# Minibinder edits against a Bacillota metallo-beta-lactamase domain protein

The target is a metallo-beta-lactamase domain-containing protein from Bacillota.

Target sequence: MIVRFIQHSGVLIEFEDKTLLFDYWKGKLTIPLEKPLYIFISHRHSDHYTKEVLDFDGIVIADQGVNLPLDPMHHPVVPGDTIQIDDVLISVFGSTDEGVSFLVETNQRKIFHAGDLNLWHWKDESTMDEIEEARIRFENELRLIPDSPLDLAMFPVDPRLGGDFDEGARIFTLKTKPAYFLPLHFSGNAQKVQTFADWIASTATILLRSDQGVTTFEIK

Starting binder: MLPNPDNRITYIMVDPSYPALKARAERLVRRHARFPGVEIELVIQERPARRDPSGTEYVATIIVTR

Modelled complex:
């Protein structure tokens, strides 16, 4: 499969027979017209969704809060839902912010896109009670996600959190043991993602360096 | 739009509230019933809740065939 990092949390994944598009809102995008397209929208925020994707003639799976127009190709979802469309199995989980996260199983691959699921503890700005509440909320969502190994985890690594900004990503990596990890949501702080890269180098997980300006990854 | 791969879609919904689950499942059925040539199967079952073994949850399975 080919993984293309677009921008922020936007990712295109190409298989020989289909294309997956996650959380596209802007950036250069080339969609193969001869393949079925599956569009995933974790939530309605303008940095994860643009109405333009509804004109791409794809199958749309989106958090119910996106308020998709009535269409046979549109599938609003909530946490706990599972959808099977031909050889594409979609399991929907929650978030610690807004919306949903997606586990997609197709072509013998297990692919997870977190949307905004993360440990948003803001340790430098929060009380101990607020940090503990954030931890409890994150652990409650993670408990529902299977422990089975992933092929690809697409998950936030956001240095704006300050101290221990990658704690959510570390916990998720240890839980799901992905073969590959693609960092999302690092904004203009891409250089600080190196802290997470140094930690993950001690694991069996391979980091896809979207933080260093690499946009295309071939995974065999 | 390519006319293929939506020949069969399976939805699985889970809720601890039977009335809430039924209402959501029936809305999904009505949404698909607006389109011609669609066959829809709906089955609602109960099971022990995955988070609370002493509790109950309901599972709606909806199969849409074109």
């Amino acid at each position: 499969m080919i993984v293309r990092f677009i921008q922020h949390s936007g990712v295109l994944i190409e298989f020989e027979d289909k294309t997956l598009l996650f959380d596209y809102w802007k950036g250069k995008l080339t969609i193969p017209l001869e393949k079925p397209l599956y569009i995933f929208i974790s939530h309605r925020h303008s940095d994860h969704y643009t109405k333009e994707v509804l004109d791409f003639d794809g199958i749309v799976i989106a958090d119910q809060g996106v308020n998709l127009p009535l269409d046979p190709m549109h599938h609003p979802v909530v946490p706990g839902d599972t959808i099977q469309i031909d050889d594409v199995l979609i399991s929907v989980f929650g978030s610690t912010d807004e919306g949903v996260s997606f586990l997609v199983e197709t072509n013998q691959r297990k692919i997870f896109h977190a949307g905004d699921l993360n440990l948003w503890h803001w340790k430098d700005e929060s009380t101990m009670d607020e940090i503990e509440e954030a931890r409890i909320r994150f652990e409650n969502e993670l408990r529902l996600i299977p422990d089975s190994p992933l092929d690809l985890a697409m998950f936030p690594v956001d240095p704006r959190l300050g101290g221990d900004f990658d704690e959510g990503a570390r916990i998720f990596t240890l839980k799901t043991k992905p073969a590959y990890f693609l960092p999302l949501h690092f904004s203009g702080n891409a250089q600080k993602v190196q802290t997470f890269a140094d930690w993950i180098a001690s694991t069996a997980t391979i980091l896809l360096r979207s933080d260093q300006g690499v946009t295309t990854f071939e995974i065999k | 739009m390519l006319p293929n791969p939506d020949n069969r879609i399976t939805y699985i919904m889970v809720d601890p509230s039977y009335p809430a689950l039924k209402a959501r499942a029936e809305r999904l059925v009505r949404r698909h019933a607006r389109f011609p040539g669609v066959e829809i199967e709906l089955v609602i079952q109960e099971r022990p809740a995955r988070r609370d073994p002493s509790g109950t949850e309901y599972v709606a399975t909806i199969i849409v065939t074109r």

All structures and binding outcomes here are computational predictions, and none has been measured.

## Trial 1: R24→K

The sequence containing R24→K is predicted to bind more loosely than the starting design, which remains the parent sequence. From the binder's first helix, R24 forms a salt bridge with target D81 and lies against target V78. The lysine variant has no reliable pose. Since the charge is preserved, arginine's reach and broad hydrogen-bonding head may be what this site needs.

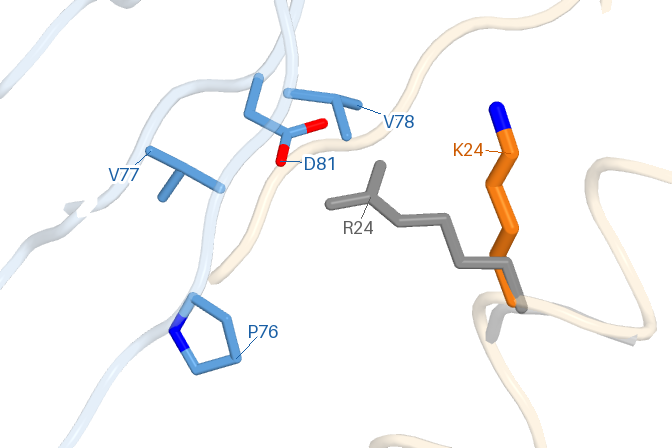
R24→K laid onto the earlier pose near target V78 and D81, with the old side chain gray, the new one orange and target residues blue. Dashes in these pictures mark polar contacts in a single prediction; the discussion ignores those that don't recur across predictions.

## Trial 2: L28→N and F35→W

After L28→N and F35→W, the predicted affinity is higher, and both edits enter the parent sequence. Helix position 28 makes no lasting contact in either form. In the following loop, F35 rests on target D71 and P72, while W35 rests on P72 alone. Binder R51 gains a salt bridge with target E141, but R24 leaves target V78 and R66 loses its hydrogen bond to the target's P72 backbone. A broad aromatic face suits a proline ring, though neither edit can be credited separately.

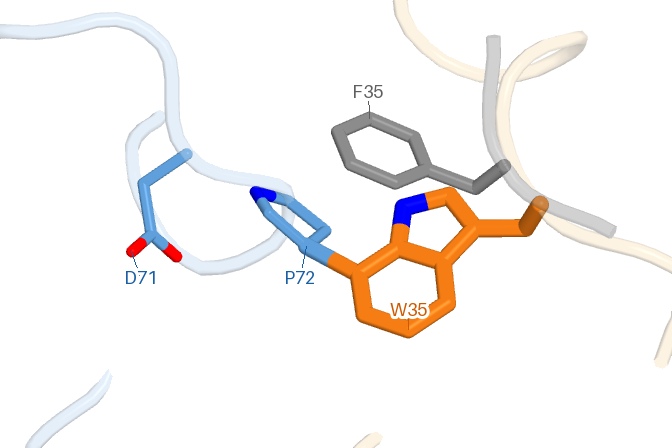
F35→W beside target D71 and P72.

## Trial 3: M1→Y, T10→L, M13→E and R24→H

The affinity of the variant with M1→Y, T10→L, M13→E and R24→H is estimated to be far below that of the parent sequence, and the edits are dropped. No dependable pose emerges. In the parent sequence, terminal M1 touches target L37 and D57, strand residue T10 pairs backbones with target Q84, and M13 grazes target D81. Replacing both M13 and the salt-bridging R24 could put a negative charge near D81 while removing its positive partner, a plausible cause among several.

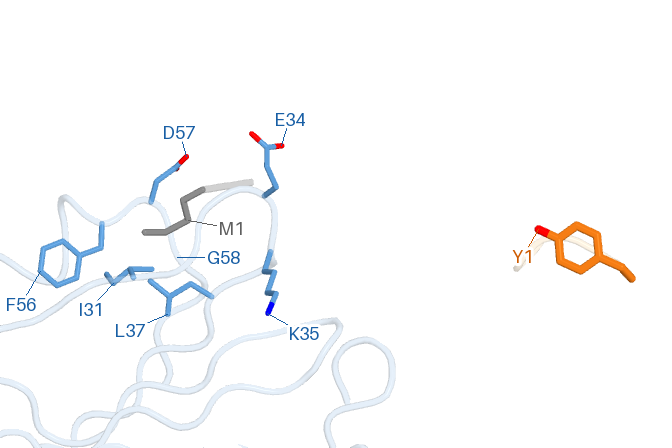
M1→Y laid onto the earlier pose near target L37, F56 and D57.

## Trial 4: T10→L and R24→I

With T10→L and R24→I, the binder is expected to grip the target much less well, so neither is kept. The model again cannot place it reliably. Leucine could still make T10's backbone bond to target Q84, although it favors strands less than threonine does. Isoleucine cannot replace the salt bridge to target D81, which seems the likelier problem.

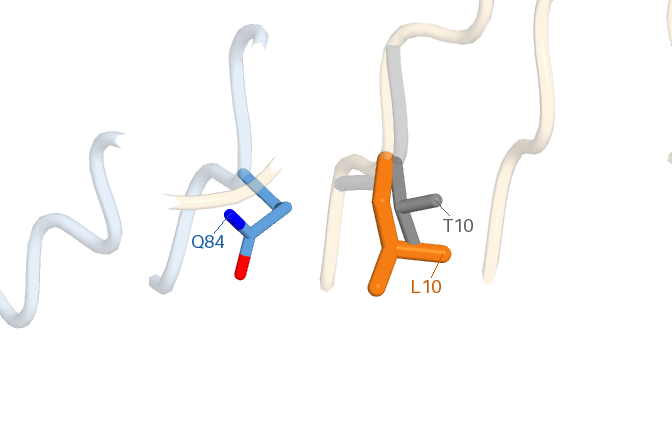
T10→L laid onto the earlier pose beside target Q84.

## Trial 5: L2→M

L2→M makes essentially no difference to predicted binding, and the parent sequence stays. In the binder's N-terminal loop, L2 only brushes target K35 and P36, and methionine finds no steady partner. There appears to be little here to lose.

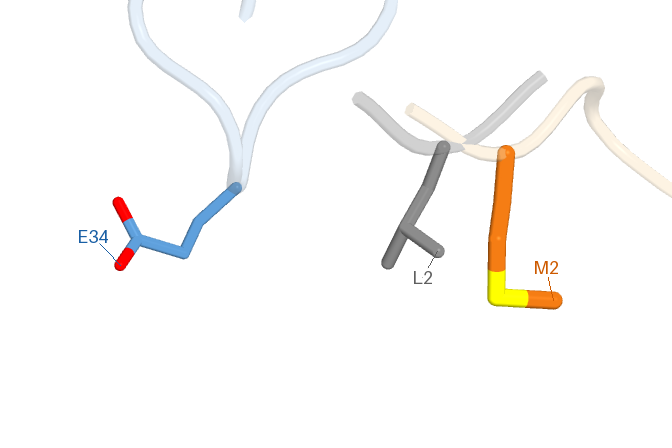
L2→M near target E34.

## Trial 6: Y11→R

The sequence containing Y11→R binds more loosely in the prediction and is set aside. On the binder's first strand, Y11 hydrogen-bonds to target H75 and packs against target I83. The arginine variant lacks a trustworthy pose. A flexible, charged side chain probably substitutes poorly for a ring that covers a hydrophobic residue while positioning a hydroxyl.

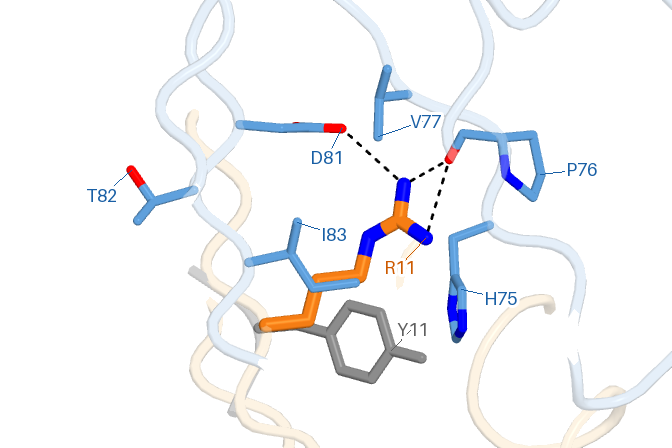
Y11→R near target H75 and I83.

## Trial 7: Y11→F and R24→Y

After Y11→F and R24→Y, the computed affinity is lower, and the parent sequence is unchanged. The binder shifts: F11 sits against target I31, L33 and F56 instead of H75 and I83, while Y24 packs against and hydrogen-bonds to target D57. Binder R51 loses its salt bridge to target E141. The edits remove the groups that engage target H75 and D81, which may release the original pose.

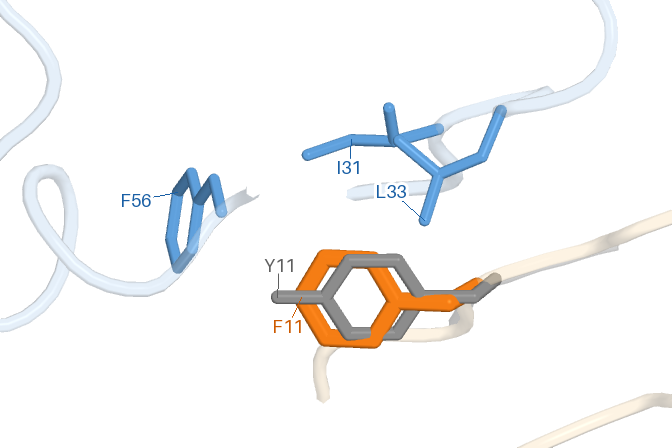
Y11→F near target I31, L33 and F56, with the old binder laid onto the new pose.

## Trial 8: M1→L, I9→T, Y11→L and R31→P

The variant with M1→L, I9→T, Y11→L and R31→P has a lower estimated affinity than the parent sequence and is not kept. Its placement is uncertain. In the parent sequence, M1 touches target L37 and D57, I9 packs on target I85, and Y11 engages target H75 and I83. R31 meets target L70 and the H74 backbone. The edits reduce hydrophobic surface along the strand, remove the tyrosine hydroxyl and put proline in a helix, any of which could contribute.

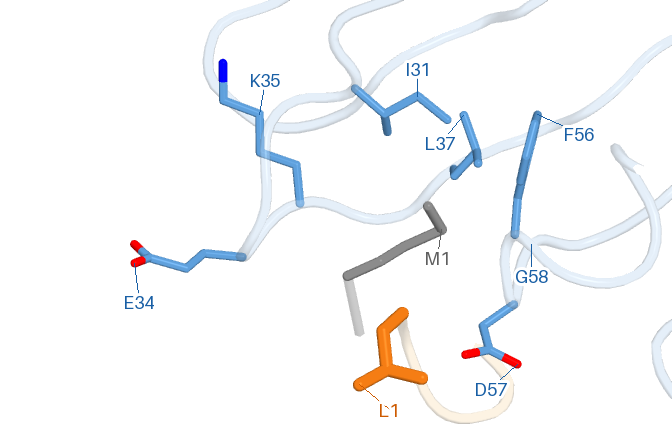
M1→L near target L37, F56 and D57.

## Trial 9: Y11→F, N28→L, W35→Y and G37→D

With Y11→F, N28→L, W35→Y and G37→D, the modelled grip is about the same, and the edits are not carried forward. The pose, however, is different. F11 again moves to target I31, L33 and F56, and previously free position 28 skims target L33, D55 and D57. Position 35 leaves target P72 to pack on E52 and hydrogen-bond to D55, while loop position 37 stays out of contact. Both variants containing F11 relocate, suggesting that the tyrosine hydroxyl helps specify the site.

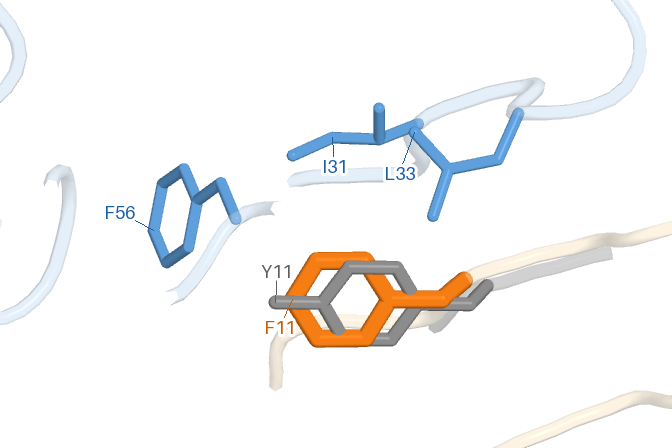
Y11→F beside target I31, L33 and F56, with the old binder laid onto the new pose.

## Trial 10: V14→P

V14→P makes predicted binding stronger and joins the parent sequence. At the end of the binder's paired strand segment, valine barely reaches target G80 and D81, whereas proline packs against G80. Binder R31 also gains contact with target D71. Glycine leaves its backbone exposed, so a compact ring may fit closely there while also stiffening the binder.

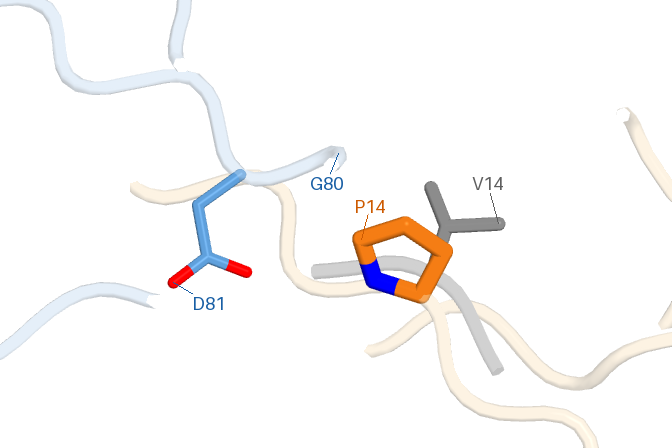
V14→P beside target G80 and D81.

## Trial 11: N7→G and R31→V

The sequence containing N7→G and R31→V is predicted to bind more tightly and becomes the parent sequence. Loop position 7 only grazes target D86 before and after. On the helix, V31 keeps arginine's packing on target L70, D71 and P72 but gives up P76 and the hydrogen bond to the H74 backbone. Binder R24 regains target V78, and R27 meets target L70. The shorter side chain may let the helix settle differently, though glycine's flexibility could also contribute.

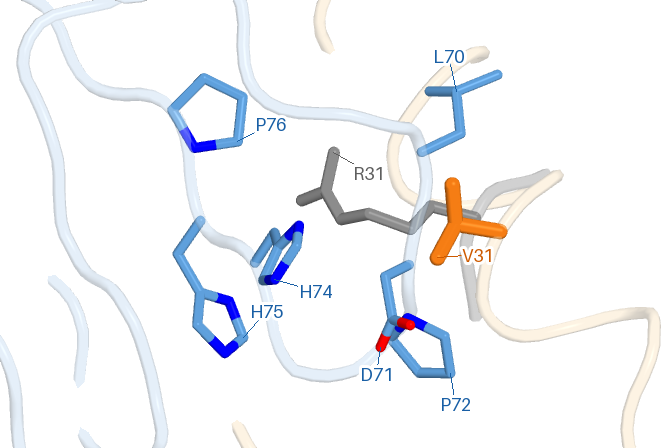
R31→V among target L70, D71, P72, H74 and P76.

## Trial 12: D6→E

After D6→E, the expected affinity is about the same, so D6 stays. This binder loop residue lies near the like-charged target D86, whereas glutamate makes no stable contact. Escaping that pairing brings no clear benefit, suggesting that any repulsion is minor.

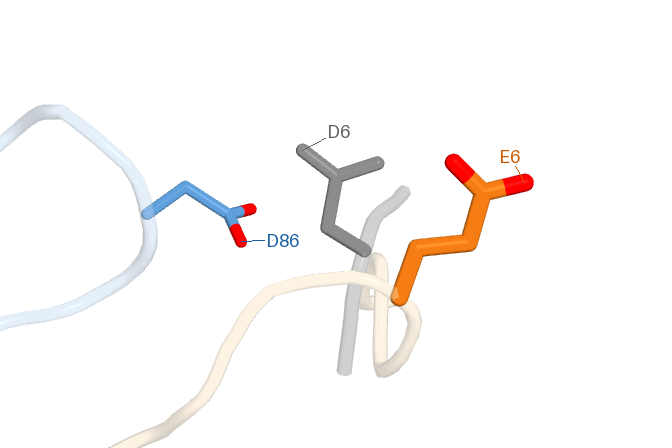
D6→E near target D86.

## Trial 13: P14→A and V31→L

The variant with P14→A and V31→L is estimated to have far lower affinity than the parent sequence and is discarded. Alanine loses proline's packing on target G80 and only brushes D81, while L31 meets the same target L70, D71 and P72 as valine. Binder M13 and R27 lose target D81 and L70, respectively, as I12 and R50 gain packing on target T82 and G80. Losing the proline is a reasonable suspect, but the contacts do not explain so large a drop.

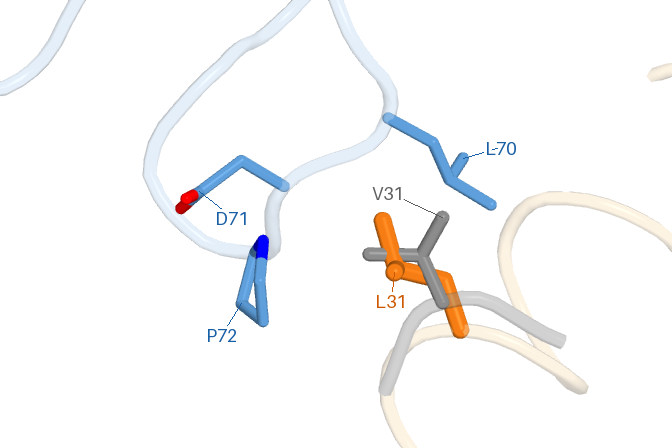
V31→L against target L70, D71 and P72.

## Trial 14: M1→R, P19→D, N28→R and G55→E

With M1→R, P19→D, N28→R and G55→E, the binder is predicted to grip better, and all four edits enter the parent sequence. Position 1 trades a glancing contact with target K35 for one with D57. Helix position 19 and loop position 55 remain clear of the target. Unlike asparagine, R28 reaches across to hydrogen-bond with the backbone of target D71 and H74, although binder R24 and R27 lose their packing on target V78 and L70. Arginine is well suited to exposed carbonyls, making R28 the likeliest contributor, but it is not tested alone.

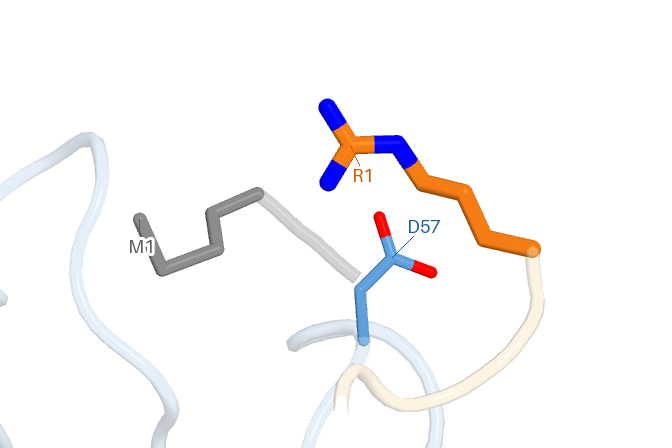
M1→R near target D57, with the old binder laid onto the new pose.

## Trial 15: P14→S and R34→S

Together, P14→S and R34→S make computed binding weaker, and neither is retained. S14 only skims target G80 and D81, and helix position 34 loses its faint contact with target L70. Binder V31 also leaves L70, while R24 gains packing on target V78 and a hydrogen bond to the P76 backbone. The result fits a preference for proline at 14, though a second edit again clouds the comparison.

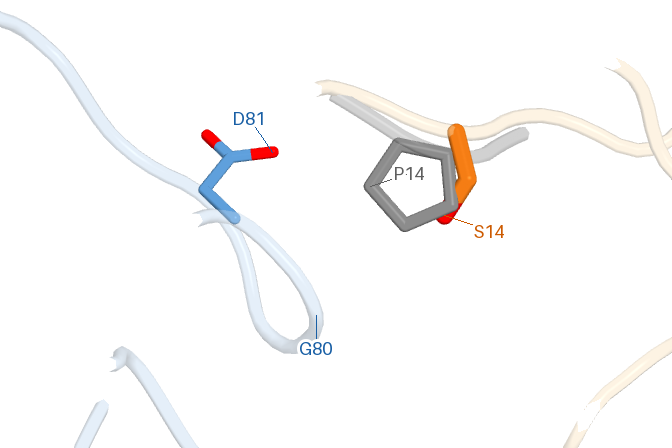
P14→S beside target G80 and D81.

## The resulting design

The best design comes from trial 14, with predicted binding far stronger than at the start and a confidently modelled interface. It carries M1→R, N7→G, V14→P, P19→D, L28→R, R31→V, F35→W and G55→E.

Final binder: RLPNPDGRITYIMPDPSYDALKARAERRVRVHARWPGVEIELVIQERPARRDPSETEYVATIIVTR

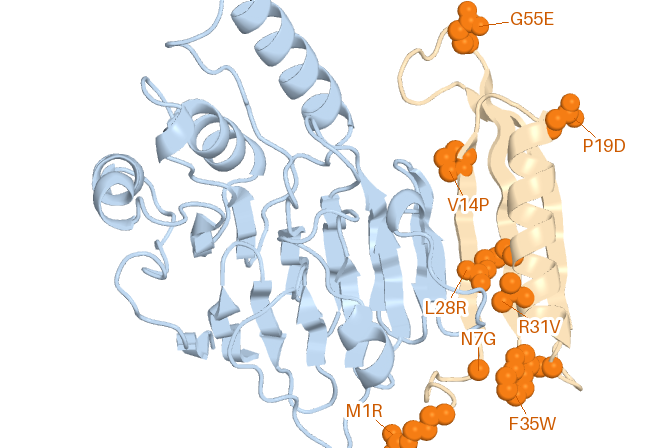
The final complex, with the target pale blue, the binder pale orange and side chains that differ from the start as orange spheres.

## What this target wants

The predictions favor a binder strand paired with the target's edge strand, through backbone bonds from T10 and I12 to target Q84 and T82. That strand presents hydrophobic I9 to target I85, Y11's ring and hydroxyl to target I83 and H75, and P14 to target G80. Proline at 14 is the only improvement demonstrated by a single edit.

On the helix, they favor arginine at 24 for target D81. With less certainty, they favor arginine at 28 for the target's D71 and H74 backbone, compact valine at 31 against target L70 to P72, and an aromatic at 35 on target P72. Binder R51 adds a salt bridge to target E141 and packing on L144.

The conservative swaps tried at binder positions 2 and 6 offer little. The changes to avoid are replacements of R24, even by lysine, and of Y11 or P14, since every variant making one is predicted to bind more weakly or in a different pose.